# Side-chain substitutions at the interface of a minibinder and FabZ

## The starting design and its footprint

The starting design was a 76-residue minibinder that laid two helices and their connecting loop against 3-hydroxyacyl-[acyl-carrier-protein] dehydratase FabZ, an enzyme of bacterial fatty acid synthesis. All structures were modeled, and the binding outcomes drawn from them were predictions rather than measurements.

Target sequence: MSTVMDIHEVLEHLPHRYPFLLIDRVLEVVPNERIVALKNVTMNEPFFPGHYPHHPVMPGVLVIEAMAQAAAILSFKTMGTLPSDDSVYYFVGIENARFKRPVSPGDQLILKVSIGMNRRGMWKFNGKAEVDGQVAAEAELICTLRDK

Starting binder sequence: HKYAGKSADEIMPLIFAWQRELFEAFPNSPLPDGTVDPSKAMDSELLAILQAIDDYADRMADKARRRANGLPPPDQ

Here is the predicted structure of the unmutated complex.
């Protein structure tokens, strides 16, 4: 897949910065439907010195966070808007989180997120994180855009 | 929310502690394919940590915007 949003456009759609920005590129985005995004997992990630110096594994929390950031980008692309000072994209629930394989340095983490339901400004997403075509983690994400 | 106002250095240990619990469950997974399904307590903590990450990101973005506009940083 070719790149449809580079890091500069990602930075316009997410407030996250170091050490919590976990989307390097968007490979596909279909508004109101799905997104495919990419994080390159390197040995130089800020979370590896504390998790585990001799056996580096990307924390599962951060794999789910990467899915959530992809979902946020999909939400803004679907609405045709950007994040603003008047509103905050916000997690309100996580369901059926499953962790199937560790994610390690050298992996390309492919984040596949689709819209499952949208009711009263509440979004439910189906998320999967894959490495080499195999699912490493999956979850259902429940998010809202909230006024500050 | 449980971790409002936390810094990145305060959030990262929460992430590591959550992962230690998950990692210890990995070799004893009850699911046929070796999949690990976190407990309900772990799900609640996972949500709290993700909310802390978003809170931190929003606070840092606001600080950067205020600096760019010549405004003083917010209190906390």
């Amino acid at each position: 897949m070719s790149t449809v949003m580079d890091i500069h456009e990602v930075l316009e759609h997410l407030p996250h910065r170091y050490p919590f920005l976990l989307i390097d590129r968007v490979l596909e985005v279909v508004p109101n439907e799905r997104i495919v995004a990419l994080k390159n997992v390197t040995m130089n990630e800020p979370f590896f010195p504390g998790h585990y110096p001799h056996h580096p594994v990307m924390p599962g929390v951060l794999v789910i966070e990467a899915m959530a950031q992809a979902a946020a980008i999909l939400s803004f692309k679907t609405m045709g808007t950007l994040p603003s000072d008047d509103s905050v994209y916000y997690f309100v629930g996580i369901e059926n989180a499953r962790f199937k394989r560790p994610v390690s340095p050298g992996d390309q983490l492919i984040l596949k997120v689709s819209i499952g339901m949208n009711r009263r400004g509440m979004w439910k997403f189906n998320g999967k994180a894959e490495v080499d075509g195999q699912v490493a983690a999956e979850a259902e994400l429940i998010c809202t855009l909230r006024d500050k | 929310h449980k971790y409002a106002g936390k810094s990145a250095d305060e959030i990262m240990p929460l992430i590591f502690a959550w992962q230690r619990e998950l990692f210890e469950a990995f070799p004893n997974s009850p699911l046929p394919d070796g999949t690990v399904d976190p407990s309900k307590a772990m799900d609640s903590e996972l949500l709290a940590i993700l909310q802390a990450i978003d809170d931190y990101a929003d606070r840092m973005a606001d600080k950067a915007r205020r600096r760019a506009n010549g405004l003083p940083p917010p209190d906390q």

The binder's first helix ran from Phe20 of FabZ past Val61 to Phe99, where the connecting loop paired with the target backbone. The second helix returned across the FabZ strand bearing Phe91 and Ile94, passed Glu65 and ended near Pro15. Each mutant was made from, and compared with, the best design up to that point, termed the working design.

## The surface around FabZ Phe20 and Val61

For binding to the target, A8V with I11N was predicted to be very harmful. Binder Ala8 and Ile11 had both rested on FabZ Phe20, and the mutant could not be placed reliably. Crowding by valine or a polar amide against the ring may have been responsible.

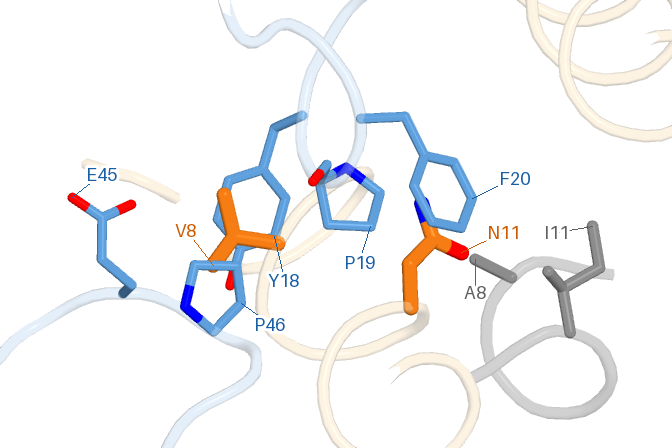
A8V and I11N overlaid on the earlier pose near FabZ Pro19 and Phe20, with old side chains gray, new ones orange and target residues blue. Here and below, any dashes link polar atoms that lie close in one sampled model; only those that persist from model to model count as bonds in the text.

When L46V and I53D were made, predicted binding was far poorer. Binder Leu46 had covered FabZ Val61 and Ile94, while Ile53 had lain against the target's Phe20 and Glu65. No dependable pose emerged, but aspartate would plausibly be repelled by that glutamate.

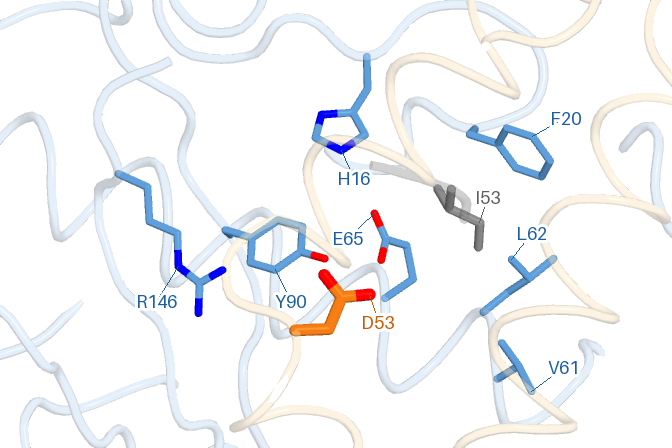
I53D overlaid on the earlier pose beside FabZ Phe20 and Glu65.

Under D37L, L46E, L50M and I53Y, modeled binding was much worse. These substitutions removed the binder's salt-bridge partner for FabZ Arg98 and altered its aliphatic face over the target's Val61, Glu65 and Ile94. With the resulting pose uncertain, their effects could not be separated.

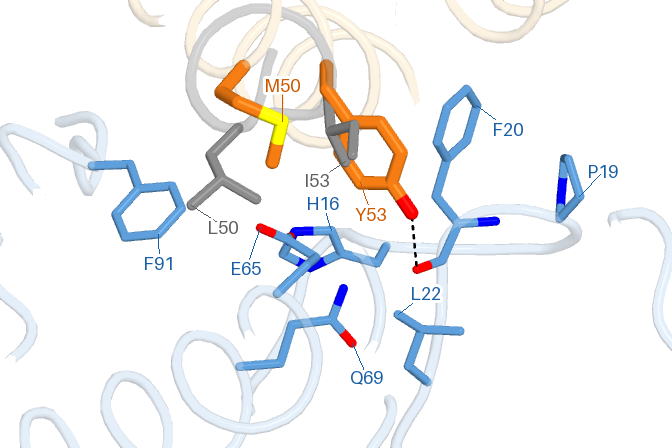
I53Y and L50M near FabZ Phe20, Glu65 and Phe91.

With P38T, L50N, I53V and R65L, the modeled complex seemed about as tightly bound. Binder Thr38 and Val53 kept their predecessors' partners, whereas Asn50 lost FabZ Ile94, which binder Leu47 picked up. The salt bridge to FabZ Asp85 also disappeared, suggesting that it was dispensable. The mutant was not carried forward.

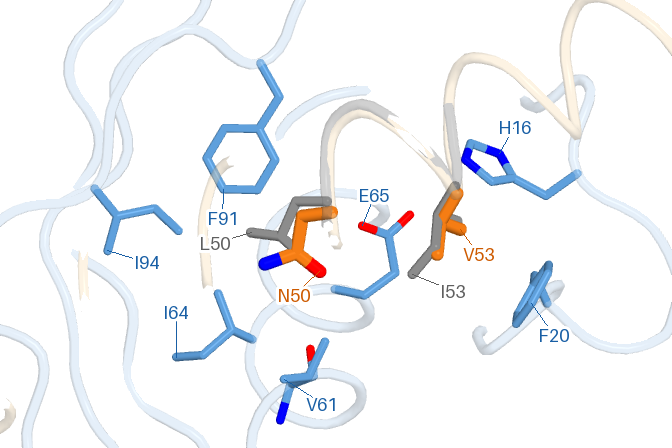
L50N and I53V among FabZ Phe20, Glu65, Phe91 and Ile94.

The pair L46D and D54N was predicted to be strongly detrimental. Binder Asp46 only grazed FabZ Val61 and no longer reached Ile94, while Asn54 kept its hydrogen bond to the target's His16 and added one to the Tyr89 backbone. Placing a carboxylate on a nonpolar patch seemed the likelier cost.

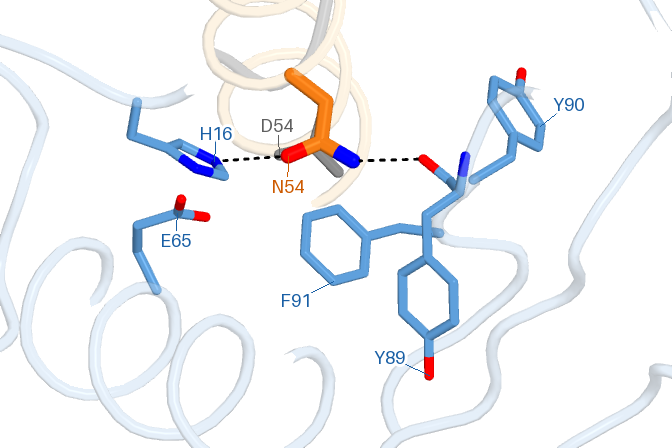
D54N beside FabZ His16, Glu65 and Tyr89.

Once T35I, L46F, Y56F and A61S were introduced, binding was expected to be far poorer. Binder Ile35 lost threonine's contacts with FabZ Arg98 and Lys100. Phe46 additionally reached the target's Ile64, but binder Ile15, Trp18 and Leu47 each lost a partner, perhaps because the bulkier ring disturbed the seating of the helices.

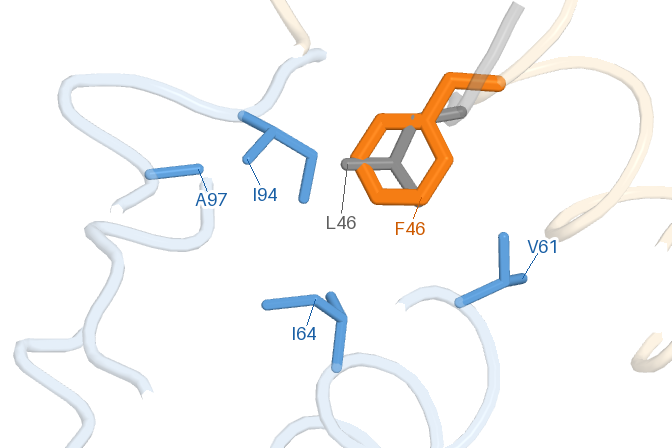
L46F with FabZ Val61, Ile64 and Ile94.

Under I15V, Q19A, L22N and L31M, computed binding was worse. Binder Val15 preserved the old packing, and position 31 stayed off the target. However, Ala19 could not replace glutamine's hydrogen bond to the FabZ Gly60 backbone, and Asn22 left the target's Phe99. Either loss could have mattered, and the starting sequence remained the working design.

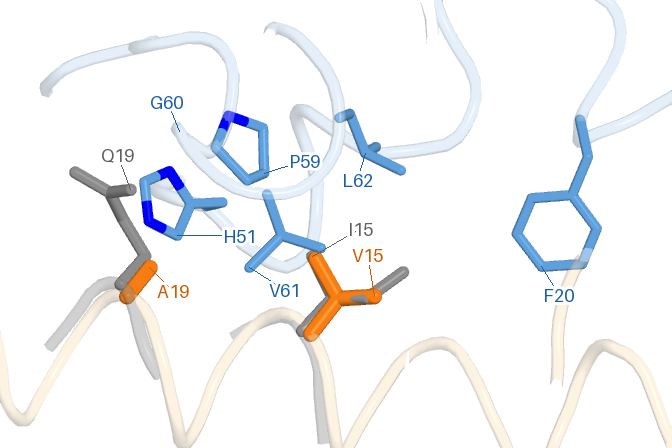
I15V and Q19A near FabZ His51, Pro59, Gly60 and Val61.

## FabZ Pro15 and the strand from Val88 to Ile94

With E24R and D58Y, the modeled complex seemed more tightly bound. Binder Asp58 had touched only FabZ Val88, whereas tyrosine spanned Val88 and Pro15, nonpolar residues well suited to an aromatic ring. Position 24 made no lasting contact in either form, so Tyr58 was the more plausible contributor, although it was not tested alone. Both substitutions entered the working design.

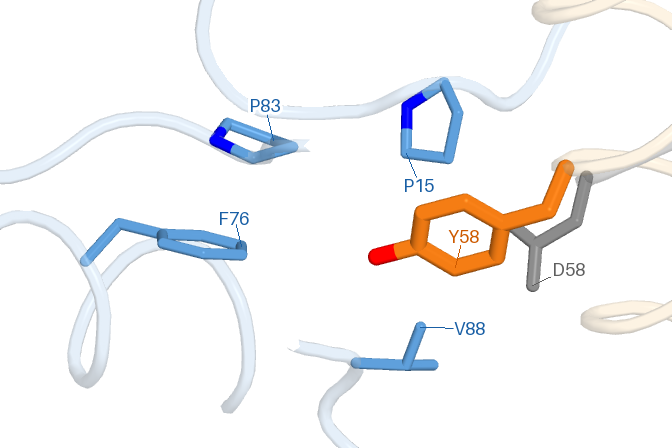
D58Y with FabZ Pro15, Phe76, Pro83 and Val88.

For predicted binding, the combination of F16M, Q51F, A57E and Y58L was harmful. Binder Phe51 forfeited glutamine's hydrogen bond to the FabZ Phe91 backbone, and Leu58 fell short of the target's Pro15. Binder Met16 kept most of the earlier packing and Glu57 bonded to the FabZ Arg17 backbone, apparently without offsetting those losses.

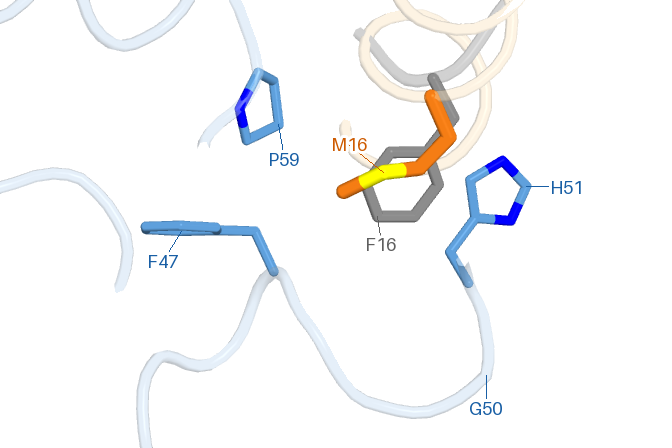
F16M beside FabZ Phe47, His51 and Pro59.

When F16N, V36N, L47V and I53T were made, binding was expected to be poorer. Binder Asn16 merely brushed the FabZ Phe47 loop that phenylalanine had covered, and position 36 lost its backbone pairing with the target's Phe99. Binder Val47 stayed on the strand and Thr53 gained a hydrogen bond to FabZ Glu65, which seemed insufficient compensation.

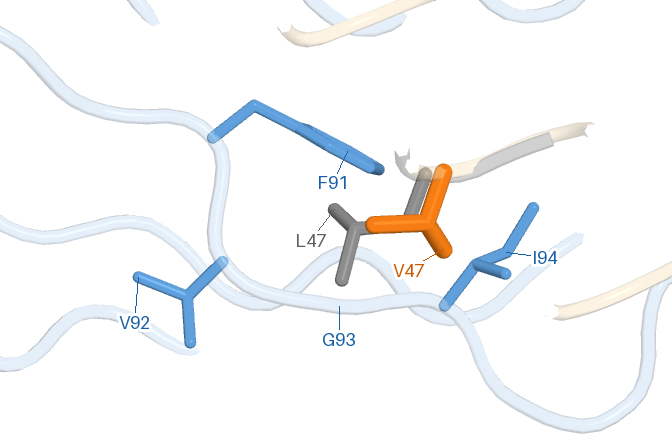
L47V along FabZ Phe91, Val92, Gly93 and Ile94.

Under A57N and Y58V, predicted binding was much worse. Both binder positions lost FabZ Pro15, and valine scarcely reached Val88. Although binder Asn57 bonded to the target's Arg17 backbone, the result suggested that covering this nonpolar patch was worth more.

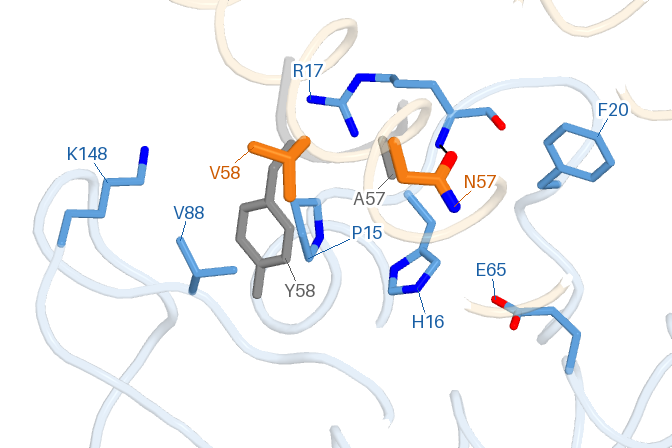
A57N and Y58V near FabZ Pro15, Arg17 and Val88.

With Q19T, L50R, Q51F and A61W, the computed complex seemed far more loosely bound. Binder Arg50 formed a salt bridge with FabZ Glu65, and Trp61 extended onto the target's Pro83 and Ser84. Replacing the glutamines, however, removed hydrogen bonds to the FabZ backbone at Gly60 and Phe91. Those losses, or the cost of burying arginine, may have outweighed the additions.

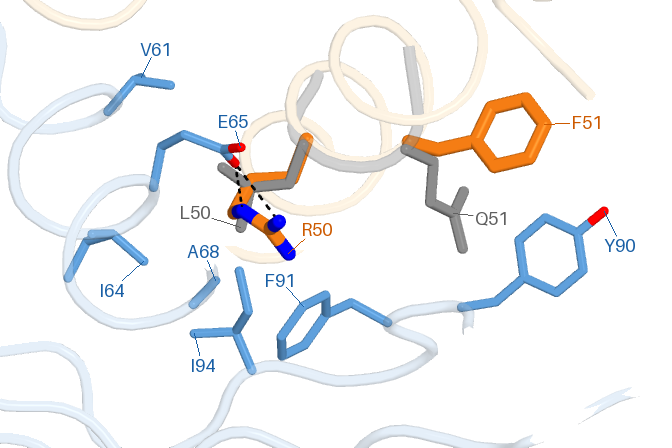
L50R and Q51F with FabZ Glu65, Tyr90 and Phe91.

Together, S29D, P38V, L47F and D54H were predicted to be essentially inconsequential. Binder Val38 paired with the backbone of FabZ Ala97, Phe47 added the target's Ile94, and Asp29 made no steady contact. Binder His54 hydrogen-bonded to the FabZ Tyr89 backbone in place of His16. Loss of the bond from binder Gln51 and the salt bridge from Arg65 may have balanced these gains, and the working design was unchanged.

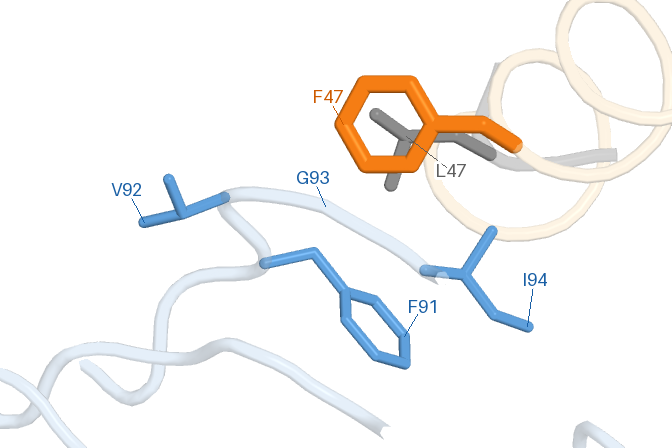
L47F over FabZ Phe91, Val92, Gly93 and Ile94.

## The FabZ Arg98 loop and the central patch

Once I15K, L22I, Q51H and A57K were introduced, predicted binding was far poorer. Binder Ile15 had nestled among FabZ Pro59, Val61 and Leu62, and Ala57 had fitted against the target's Pro15 and His16. Neither site seemed suited to a long, charged lysine, although the model gave no trustworthy pose with which to check this.

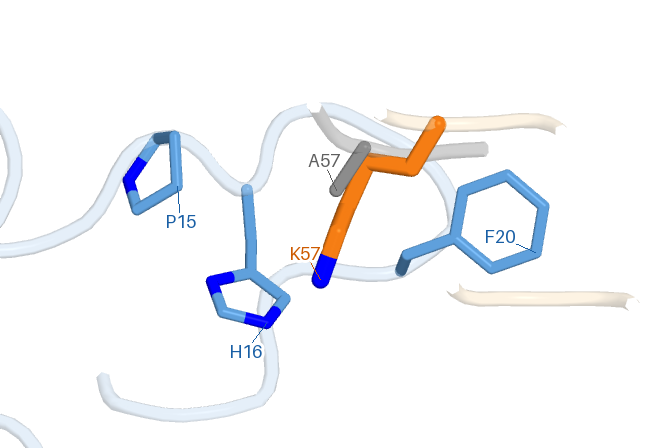
A57K near FabZ Pro15, His16 and Phe20.

Under F23D and D37T, modeled binding was better. Binder Asp23 gave up phenylalanine's contact with FabZ Tyr52, and Thr37 only skimmed the target's Ala97 and Arg98, the latter having been aspartate's partner. The contacts therefore did not explain the improvement. Both substitutions were carried into the working design.

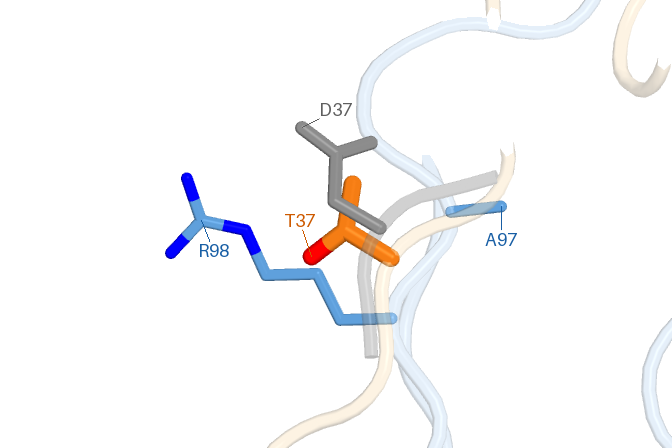
D37T beside FabZ Ala97 and Arg98.

With M12L, W18Y, I49P and Y58E, the modeled complex seemed much more loosely bound. Binder Leu12 lost FabZ Pro19, Tyr18 lost the target's Phe99, and Glu58 exchanged contacts with FabZ Pro15 and Tyr89 for a salt bridge to Lys148. Binder Pro49 still touched FabZ Val61, but proline lacks a backbone amide hydrogen and may have destabilized the helix.

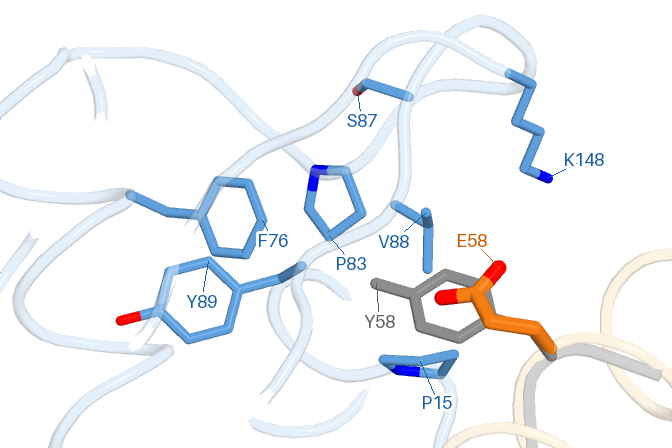
Y58E among FabZ Pro15, Val88, Tyr89 and Lys148.

## Around FabZ Glu65

For binding to the target, L46V with I53M was predicted to be harmful. Binder Val46 kept FabZ Ile94 but traded Val61 for Ile64, while Met53 retained isoleucine's partners and added the target's Leu62. Hydrophobicity alone was apparently insufficient, with valine perhaps too short or methionine too flexible.

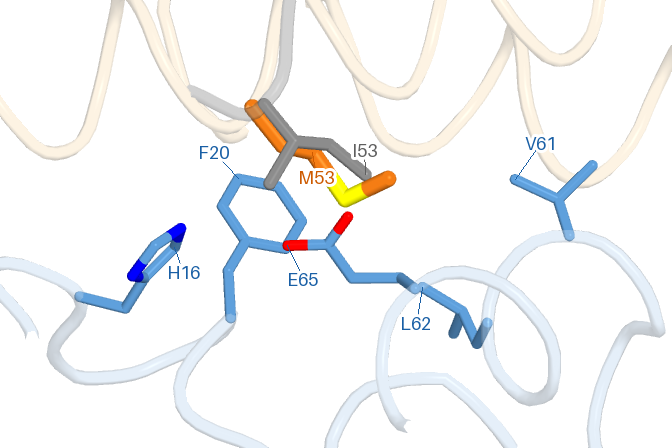
I53M with FabZ Phe20, Leu62 and Glu65.

When F16M, P27E, P32E and D54H were made, binding was expected to be better. Binder Met16 left phenylalanine's partners for FabZ Tyr52, and neither new glutamate engaged the target. Binder His54 removed a negative charge near FabZ Glu65 and bonded to the Tyr89 backbone, while binder His1 and Phe26 reached the target's Tyr90 and Phe99, respectively. Relief of repulsion may have helped, but D54H and F16M had each appeared in mutants that brought no gain, so neither could be credited alone. All four substitutions were kept.

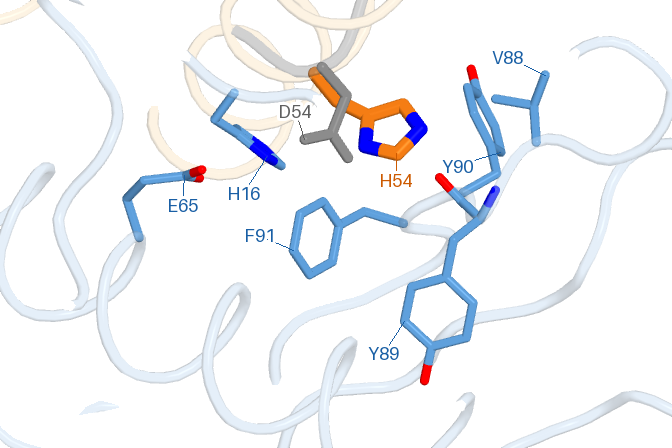
D54H among FabZ His16, Glu65, Tyr89 and Phe91.

## The interface as a whole

This last mutant was the best design overall, with a confidently modeled interface and far better predicted binding than the start. It carried F16M, F23D, E24R, P27E, P32E, D37T, D54H and D58Y.

Final binder sequence: HKYAGKSADEIMPLIMAWQRELDRAFENSPLEDGTVTPSKAMDSELLAILQAIHDYAYRMADKARRRANGLPPPDQ

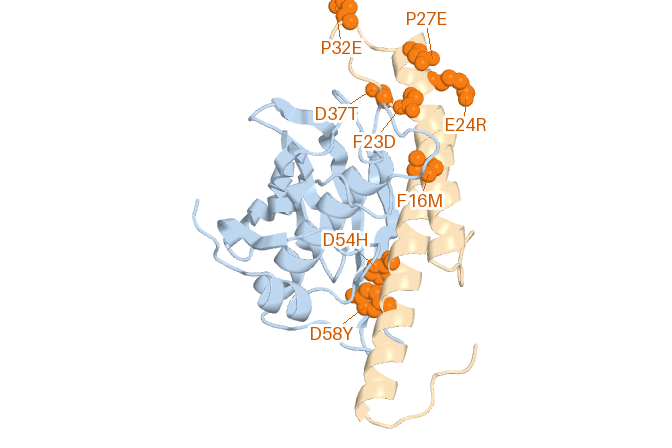
The final complex, with FabZ pale blue, the binder pale orange and side chains that differ from the start as orange spheres.

Because substitutions always came in groups, preferences at single positions remained inferences. The predictions favored a closely fitted nonpolar core, with binder Ala8, Ile11 and Ile53 on FabZ Phe20, binder Ile15, Trp18, Leu46 and Ile49 around FabZ Val61, and binder Trp18 and Leu22 on FabZ Phe99. Every mutant that replaced Leu46 fared worse, whereas valine was tolerated at position 53.

Around that core, they favored hydrogen bonds to the target backbone, from binder Gln19 to Gly60, Val36 to Phe99 and Gln51 to Phe91. They also favored tyrosine at binder position 58, spanning FabZ Pro15 and Val88, and accepted histidine in place of the acid at binder position 54.

The changes to avoid, on these predictions, were charges at binder positions 15, 46 and 53, proline within the second helix, and smaller replacements for Tyr58. New salt bridges did not rescue mutants that had given up nonpolar packing or hydrogen bonds to the FabZ backbone.